Tuning a minibinder against a Moorena SET domain protein

The target is a SET domain-containing protein from an unclassified Moorena, and the sequence used may be just one domain of it. The site is a broad surface made mostly of loops.

Target sequence: MINYLSHVSVVKTHNKGKGVFADKKFDVGEIVLVGKPVAKSPERTWQTLQLDINTHVRMDEPFELVNHSCDPNCGIKLNEFNGYSLVAMKEIIQGEEVTFDYCMSEWISIAVPNCNCQSNICRGSINGGKFLSDQILEKYRGLLAPYYAKLVNIQLSDQLK

Starting minibinder, 84 residues: NDDDDNTNGRGPMSPVTFARRLRAALSKAIPDAVPILLESYTNEARGGLRDAKADPDLTDDERREAVRTYQDLLAELRRAQEAQ

Predicted starting complex, target first:
Amino acid sequence: MINYLSHVSVVKTHNKGKGVFADKKFDVGEIVLVGKPVAKSPERTWQTLQLDINTHVRMDEPFELVNHSCDPNCGIKLNEFNGYSLVAMKEIIQGEEVTFDYCMSEWISIAVPNCNCQSNICRGSINGGKFLSDQILEKYRGLLAPYYAKLVNIQLSDQLK
Amino acid sequence: NDDDDNTNGRGPMSPVTFARRLRAALSKAIPDAVPILLESYTNEARGGLRDAKADPDLTDDERREAVRTYQDLLAELRRAQEAQ
């Protein structure tokens, strides 16, 4: 069994409640945080993460406390614990908040109905991966939940087969 | 309230923050999300009501306020579900 060490801290933020912050620099491609499921939920709630079309889980802390951003610094990848790991998609400096786009895992997203990420490209209301533009989906290639292949197959692969 | 009012994530929230998020969600959610959102918020409000009634760390005033807030939320959610 591989042990993953976490170099992040939970901090109360000024205007977003709690957040998860980097305790060191992360280079592109580094695993920032390993999330492990702690409970299966029969239905989507604002606290669950979606692993498959009908599979929703509560992730352990601190992963559960990672906030959404429309301009995130992490993507997600499925891990050996049947959860998600956050992988740096850009350099993250020490003290920077760790974020991912919730639309990377949530086909229909309900946790952030009024986004306050304050990025220049903020989408306002976060509705789920179903509603991401093709440009954003391409930007996130390789960093989206794998089950999306079952749902966006026509949009992403059908042009070529 | 301003300092504690906002989360861009899945962290725990006060009953007041819950009410504000519900109102925002009902006004801004896309049609496909509405049924899921209503069910999820109803389940969370029921849990919040149950927890507020039983929480030994609340003062009597805090308990009454939390209970009233969740009861009001559940009434609002019931009306929204009936309009579906």

Every binding verdict here comes from a predicted interface, so structures and outcomes alike are computed, not measured. At the start, the binder's N-terminal loop runs past target H68, Y102 and W46, while two helices reach target residues including I108, P113 and F131. Changes are always on the binder, and each mutant is built from and compared with the incumbent, the best design so far.

K28L replaces a helix 1 lysine that hydrogen bonds to target N114. The result is a predicted gain, and it becomes the incumbent. The leucine rests against N114, while binder L37 and S40 pick up target I110, so better nonpolar packing may be the reason.

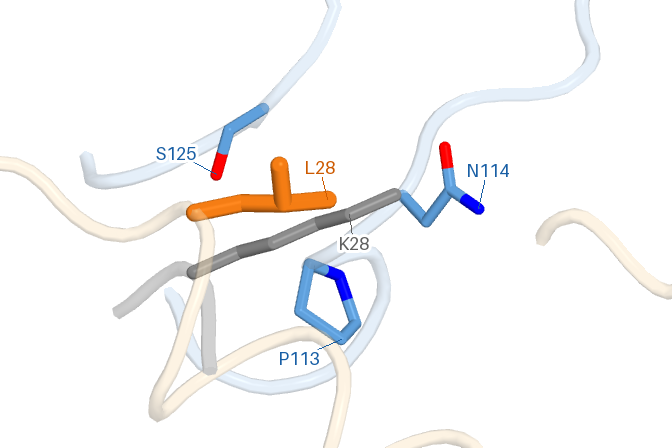
K28L near target P113, N114 and S125, with the old side chain gray, the new one orange and target residues blue. Here and below, any dashes link polar atoms that lie close in one sampled model; the discussion ignores those that don't recur across predictions.

A29F+E44Q changes a helix 1 alanine that grazes target S125 and N127, and a helix 2 glutamate that contacts target T45 and W46. The predicted gain is large, and both are kept. F29 lies against S125, and Q44 stays on W46 without the glutamate's hydrogen bond to its backbone. These modest differences don't explain the gain, and neither change can take sole credit.

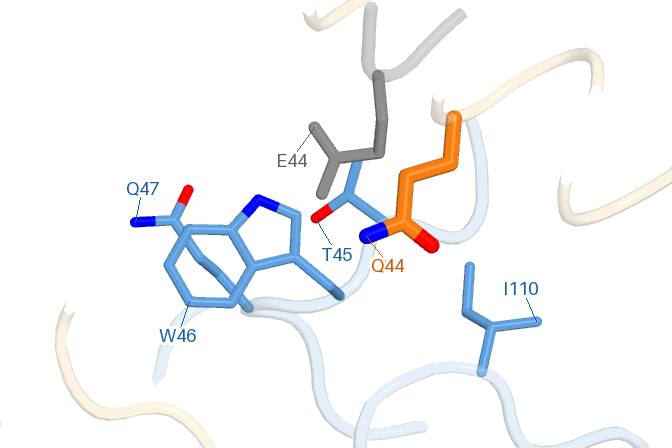
E44Q beside target T45, W46, Q47 and I110.

V34P+D51K alters a loop residue and a helix 2 residue, neither in steady contact with the target. By the model this mutant is more likely to bind, so it takes over. The pose shifts, K51 forms a salt bridge with target E43, and binder P12 and M13 settle on target W46. Charge pairing plausibly helps, though P34 could contribute by stiffening its loop.

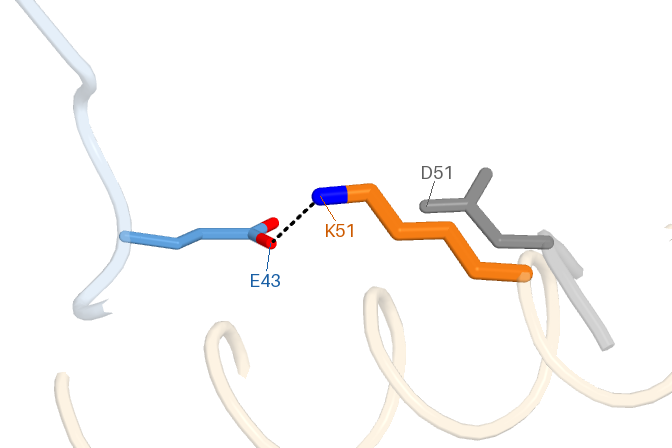
D51K and target E43, with the old binder laid onto the new pose.

P12Y+M13V changes those two loop residues on target W46, of which M13 also reaches target I110. The prediction is about level, and the incumbent stays. Both replacements still meet W46, which suggests that the tryptophan accepts various partners.

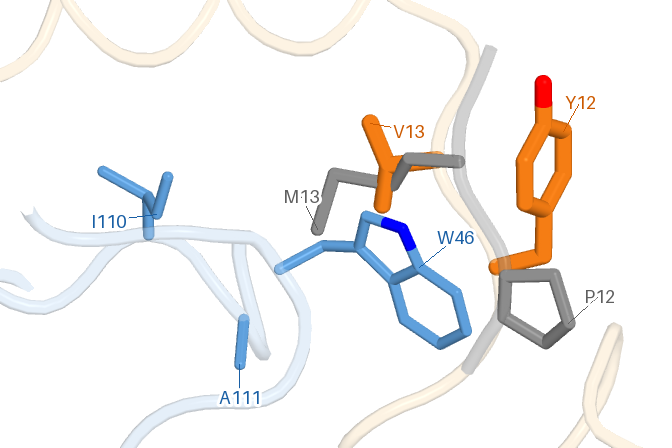
P12Y and M13V near target W46, I110 and A111.

In D5Y+G9W+P12E, D5 only brushes target K16 and G17, G9 lightly touches target N67, Y102, A111 and V112, and P12 sits on target W46. This is a predicted loss. W9 reaches target E64 and L65, but binder R10 loses polar contacts with target T48, Y102 and E106. A bulky ring in place of glycine may distort the loop, though it isn't tested alone.

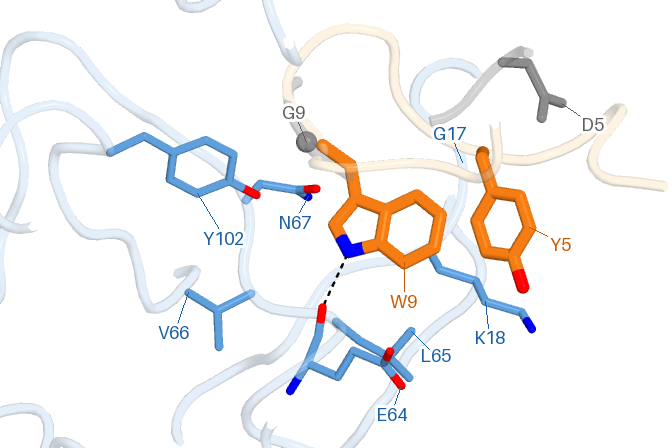
G9W and D5Y with target residues including G17, E64, L65 and Y102.

G11V+L26F+Q44H replaces a loop glycine just touching target W46, a helix 1 leucine on target I108, and the glutamine now against target E43 and R44. Predicted binding hardly moves, and nothing is kept. Each new residue makes much the same contacts as the old one.

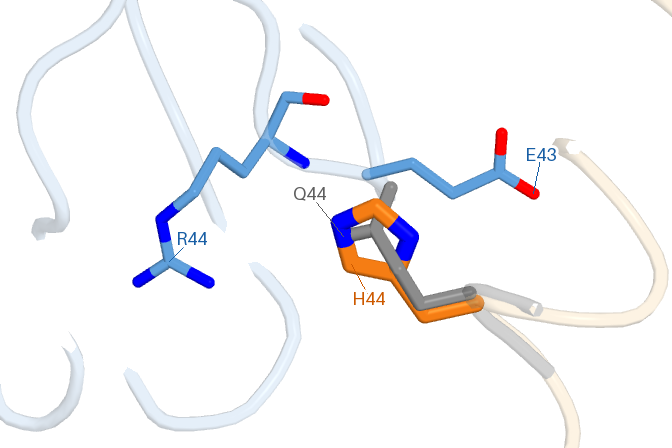
Q44H beside target E43 and R44.

R21Y+L37K involves both helices. R21 lies on target I110 and P113 and bonds to the I110 backbone, while L37 contacts target I53 and L151. The model finds this mutant far less likely to bind. The pose shifts, with Y21 keeping the backbone bond but K37 leaving both hydrophobic partners. A charge probably suits that patch poorly, although the tyrosine may share the blame.

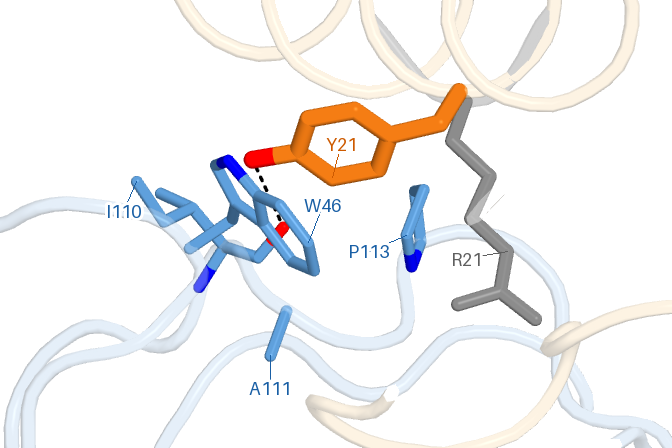
R21Y near target W46, I110 and P113, with the old binder laid onto the new pose.

T7E changes a loop threonine whose backbone hydrogen bonds to target K16 and N116. It makes no real predicted difference and is dropped. E7 bonds to N116 but lets go of K16, so that contact seems dispensable.

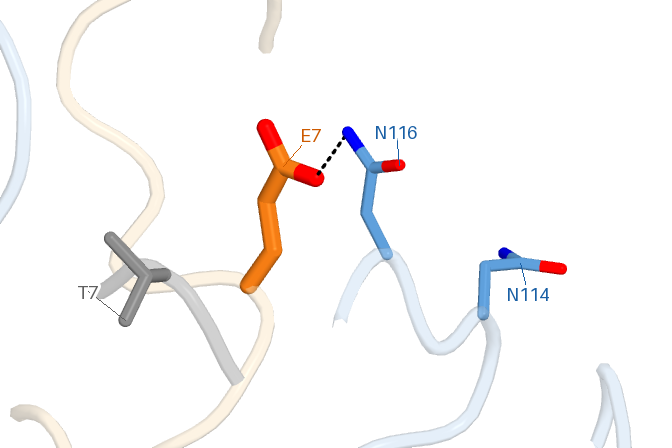
T7E near target N114 and N116, with the old binder laid onto the new pose.

P56D replaces a loop proline with no lasting target contact. The prediction is essentially unchanged, and the proline stays. The aspartate finds no partner either, which is the likely reason.

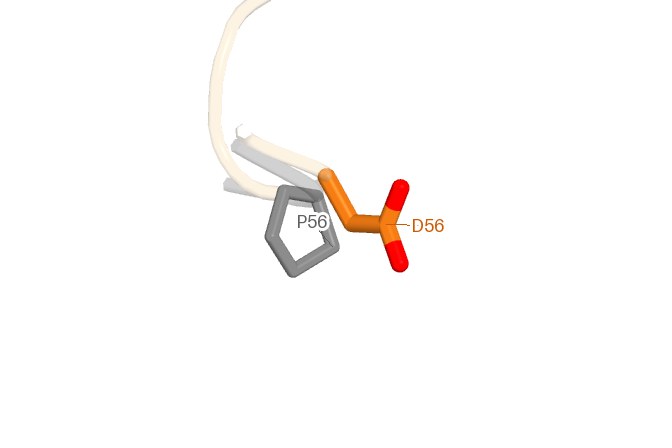
P56D, with no target residue close enough to draw.

N8S+P12L+M13V changes the pair on target W46 along with N8, which hydrogen bonds to the backbones of target H68 and N116 and rests on target C115. A large predicted loss follows. The pose moves, S8 and L12 have no steady contacts, and binder R10 loses several of its own. Since M13V was tolerated earlier, suspicion falls on the other two, especially a serine that may be too short to bridge the target loops.

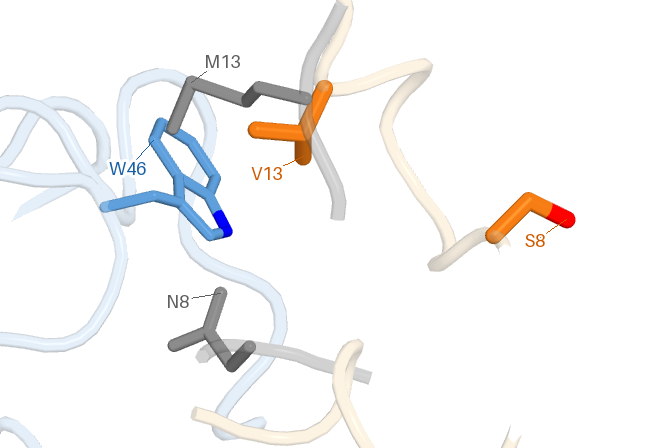
N8S and M13V with target W46, the old binder laid onto the new pose.

L28R+L37E puts charges in place of two leucines, one now on target N127 and F131, the other on target I53 and L151. The model rates it about even, so the incumbent holds. R28 keeps little contact, but E37 hydrogen bonds to target W107 and pairs with target K130. Those partners, which K37 did not find, may offset the lost packing.

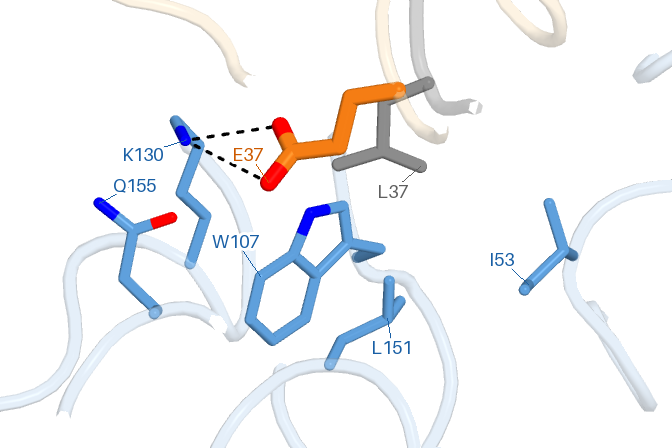
L37E among target I53, W107, K130 and L151.

D5E+Q44F changes the aspartate skimming target K16 and G17, and the glutamine that hydrogen bonds to the backbone of target R44. Binding becomes less likely, by the model. E5 has no steady contact, and F44 stays against target E43 and R44 without the bond, while binder I36 and S40 lose target I53. Histidine kept that bond and was tolerated, so a polar group at 44 may help seat helix 2.

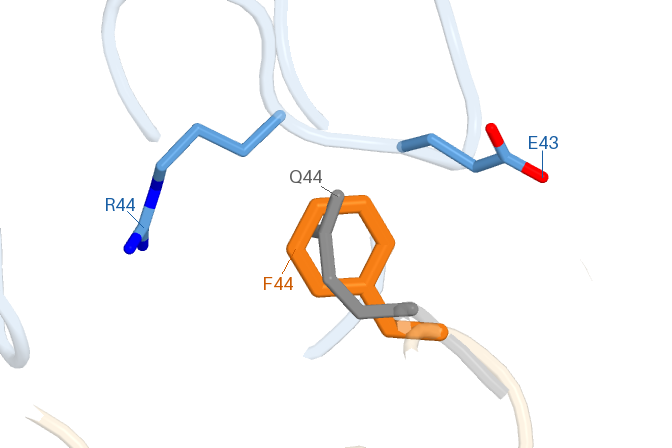
Q44F beside target E43 and R44.

R10M+P12W+M13W alters the pair on target W46 and the loop arginine. R10 lies along target L49 and Y102, hydrogen bonds to target T48 and Y102, and forms a salt bridge with target E106. The predicted loss is large. M10 only packs, against target Q47 and L49, while W13 leaves W46 and occupies target I110, which binder R21 loses. Both missing polar contacts and crowding could contribute.

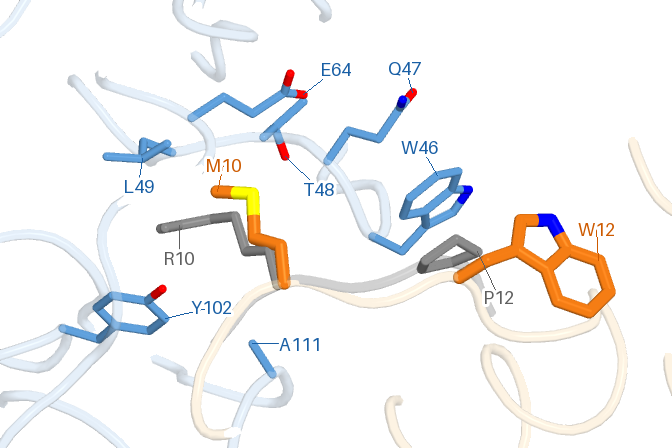
R10M and P12W with target residues including W46, Q47, L49 and Y102.

R10W changes only that arginine, with its links to target T48, L49, Y102 and E106. It comes out as a predicted loss. The tryptophan packs broadly, adding target Q47 and F100, but lacks the salt bridge and the side-chain bond to Y102. Extra surface apparently cannot replace arginine's flexible, polar side chain.

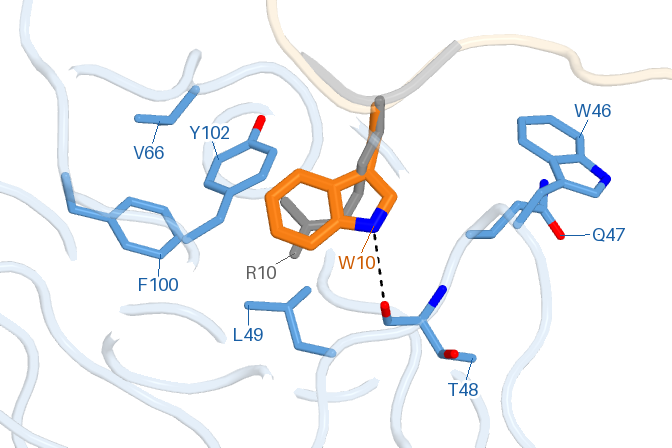
R10W among target Q47, T48, L49, F100 and Y102.

N8T+F29V replaces the asparagine bridging target H68 and N116, and the phenylalanine now on target W107, I108, K130 and F131. The result is a predicted tie, and neither is adopted. T8 preserves the backbone-to-backbone bond with H68, which S8 lost, and V29 keeps all those partners but W107. That may be enough to hold both regions in place.

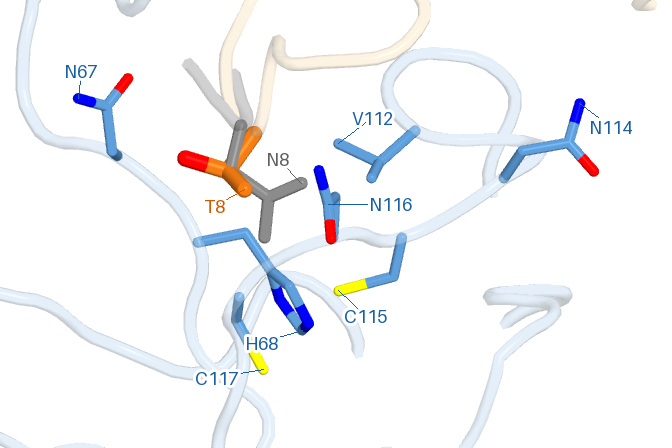
N8T near target H68, C115, N116 and C117.

A25G+F29A+Q44E trims an alanine lightly touching target I108 through I110 and the same phenylalanine, and puts an acid in place of the glutamine on target E43 and R44. This gives a predicted gain and a new incumbent. E44 adds a salt bridge to R44, binder L22 also meets R44, and A29 still touches target I108 and K130, although binder R10 loses target E106. Positions 29 and 44 are back to their starting residues, so their value probably depends on the pose and the other changes.

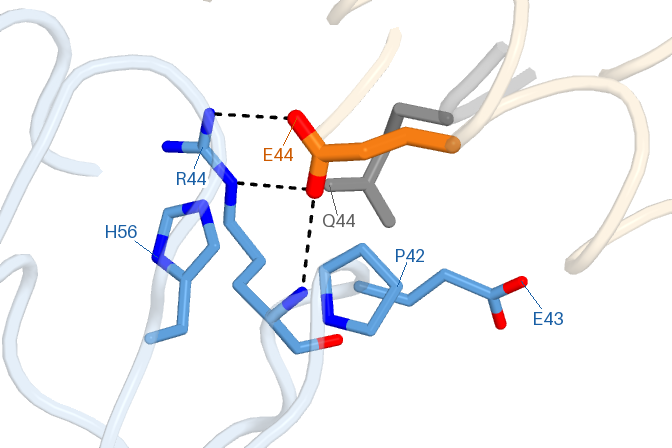
Q44E beside target P42, E43, R44 and H56.

In T7E+R21V+S40Y, T7 now makes only glancing contacts, R21 holds target I110 and P113, and S40 on helix 2 bonds to the backbone of target I53. The model calls this less likely to bind. V21 retains only packing on I110, and Y40 bonds instead to target P42 and H56, while binder I36 loses I53. T7E was neutral earlier, so the helix changes are the likelier cause.

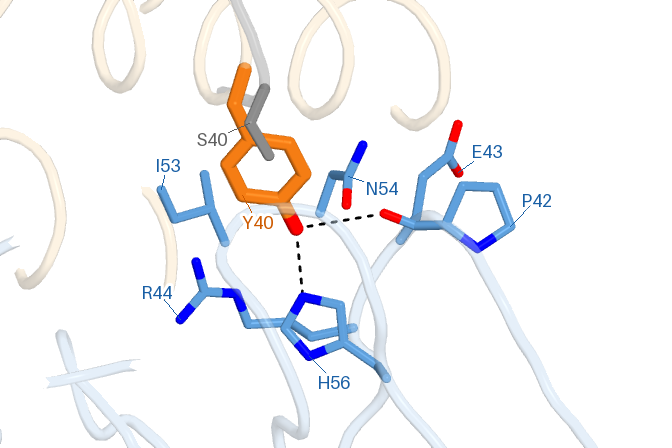
S40Y among target P42, I53, N54 and H56.

P12V+E44Q changes the proline on target W46 and the glutamate paired with target R44. Predicted binding stays about the same, and the incumbent remains. V12 still meets W46, and Q44 loses the salt bridge but keeps its bond to the R44 backbone. Binder R10 regains polar contacts with target T48, Y102 and E106, which may compensate.

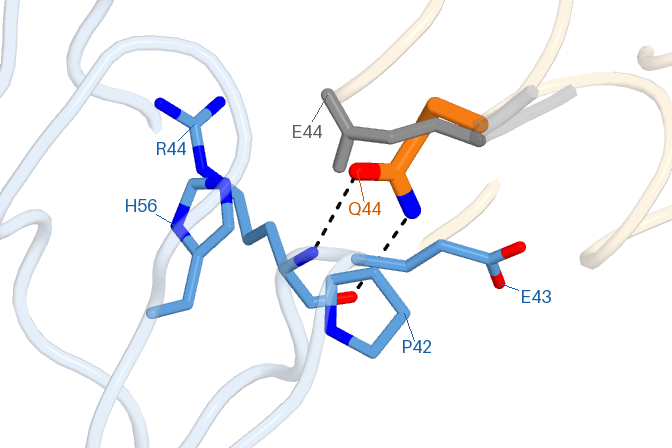
E44Q beside target P42, E43, R44 and H56.

The best design overall is the A25G+F29A+Q44E mutant, which differs from the start by A25G+K28L+V34P+D51K. Its modelled interface is confident, and the predicted gain over the start is large.

Final sequence: NDDDDNTNGRGPMSPVTFARRLRAGLSLAIPDAPPILLESYTNEARGGLRKAKADPDLTDDERREAVRTYQDLLAELRRAQEAQ

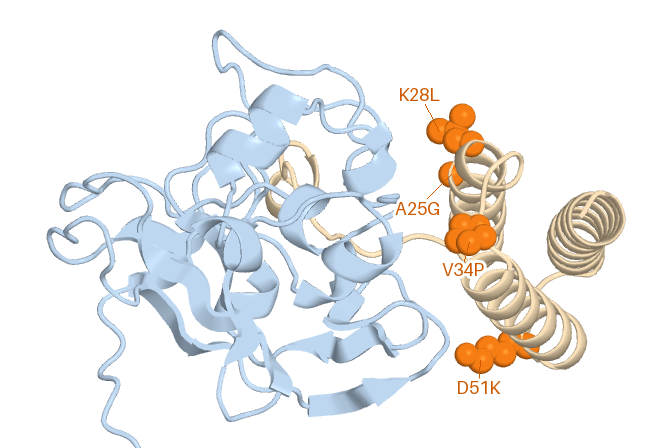
The final complex, with the target pale blue, the binder pale orange and side chains that differ from the start as orange spheres.

In the binder's N-terminal loop, the predictions favor asparagine at 8 against the backbones of target H68 and N116, with threonine tolerated, and arginine at 10 along target L49 and Y102. Binder positions 12 and 13 join F18 in covering target W46 and accept several largely nonpolar side chains.

On helix 1, they favor arginine at 21 against target I110 and P113, leucine at 28 by target F131, and nonpolar residues at 26 and 29 on target I108, with no need for bulk at 29. Binder D32 pairs with target K130. On helix 2, the preferred arrangement has I36 and S40 at target I53, leucine at 37 on target L151 (or glutamate reaching K130), a hydrogen-bonding residue at 44 for target R44, and positive charges at 50 and 51 facing target E43.

The clearest thing to avoid is replacing binder R10. Serine at 8, tryptophan at 9, 12 or 13, tyrosine or valine at 21, lysine at 37, tyrosine at 40 and phenylalanine at 44 also appear in predicted losses, though always alongside other changes.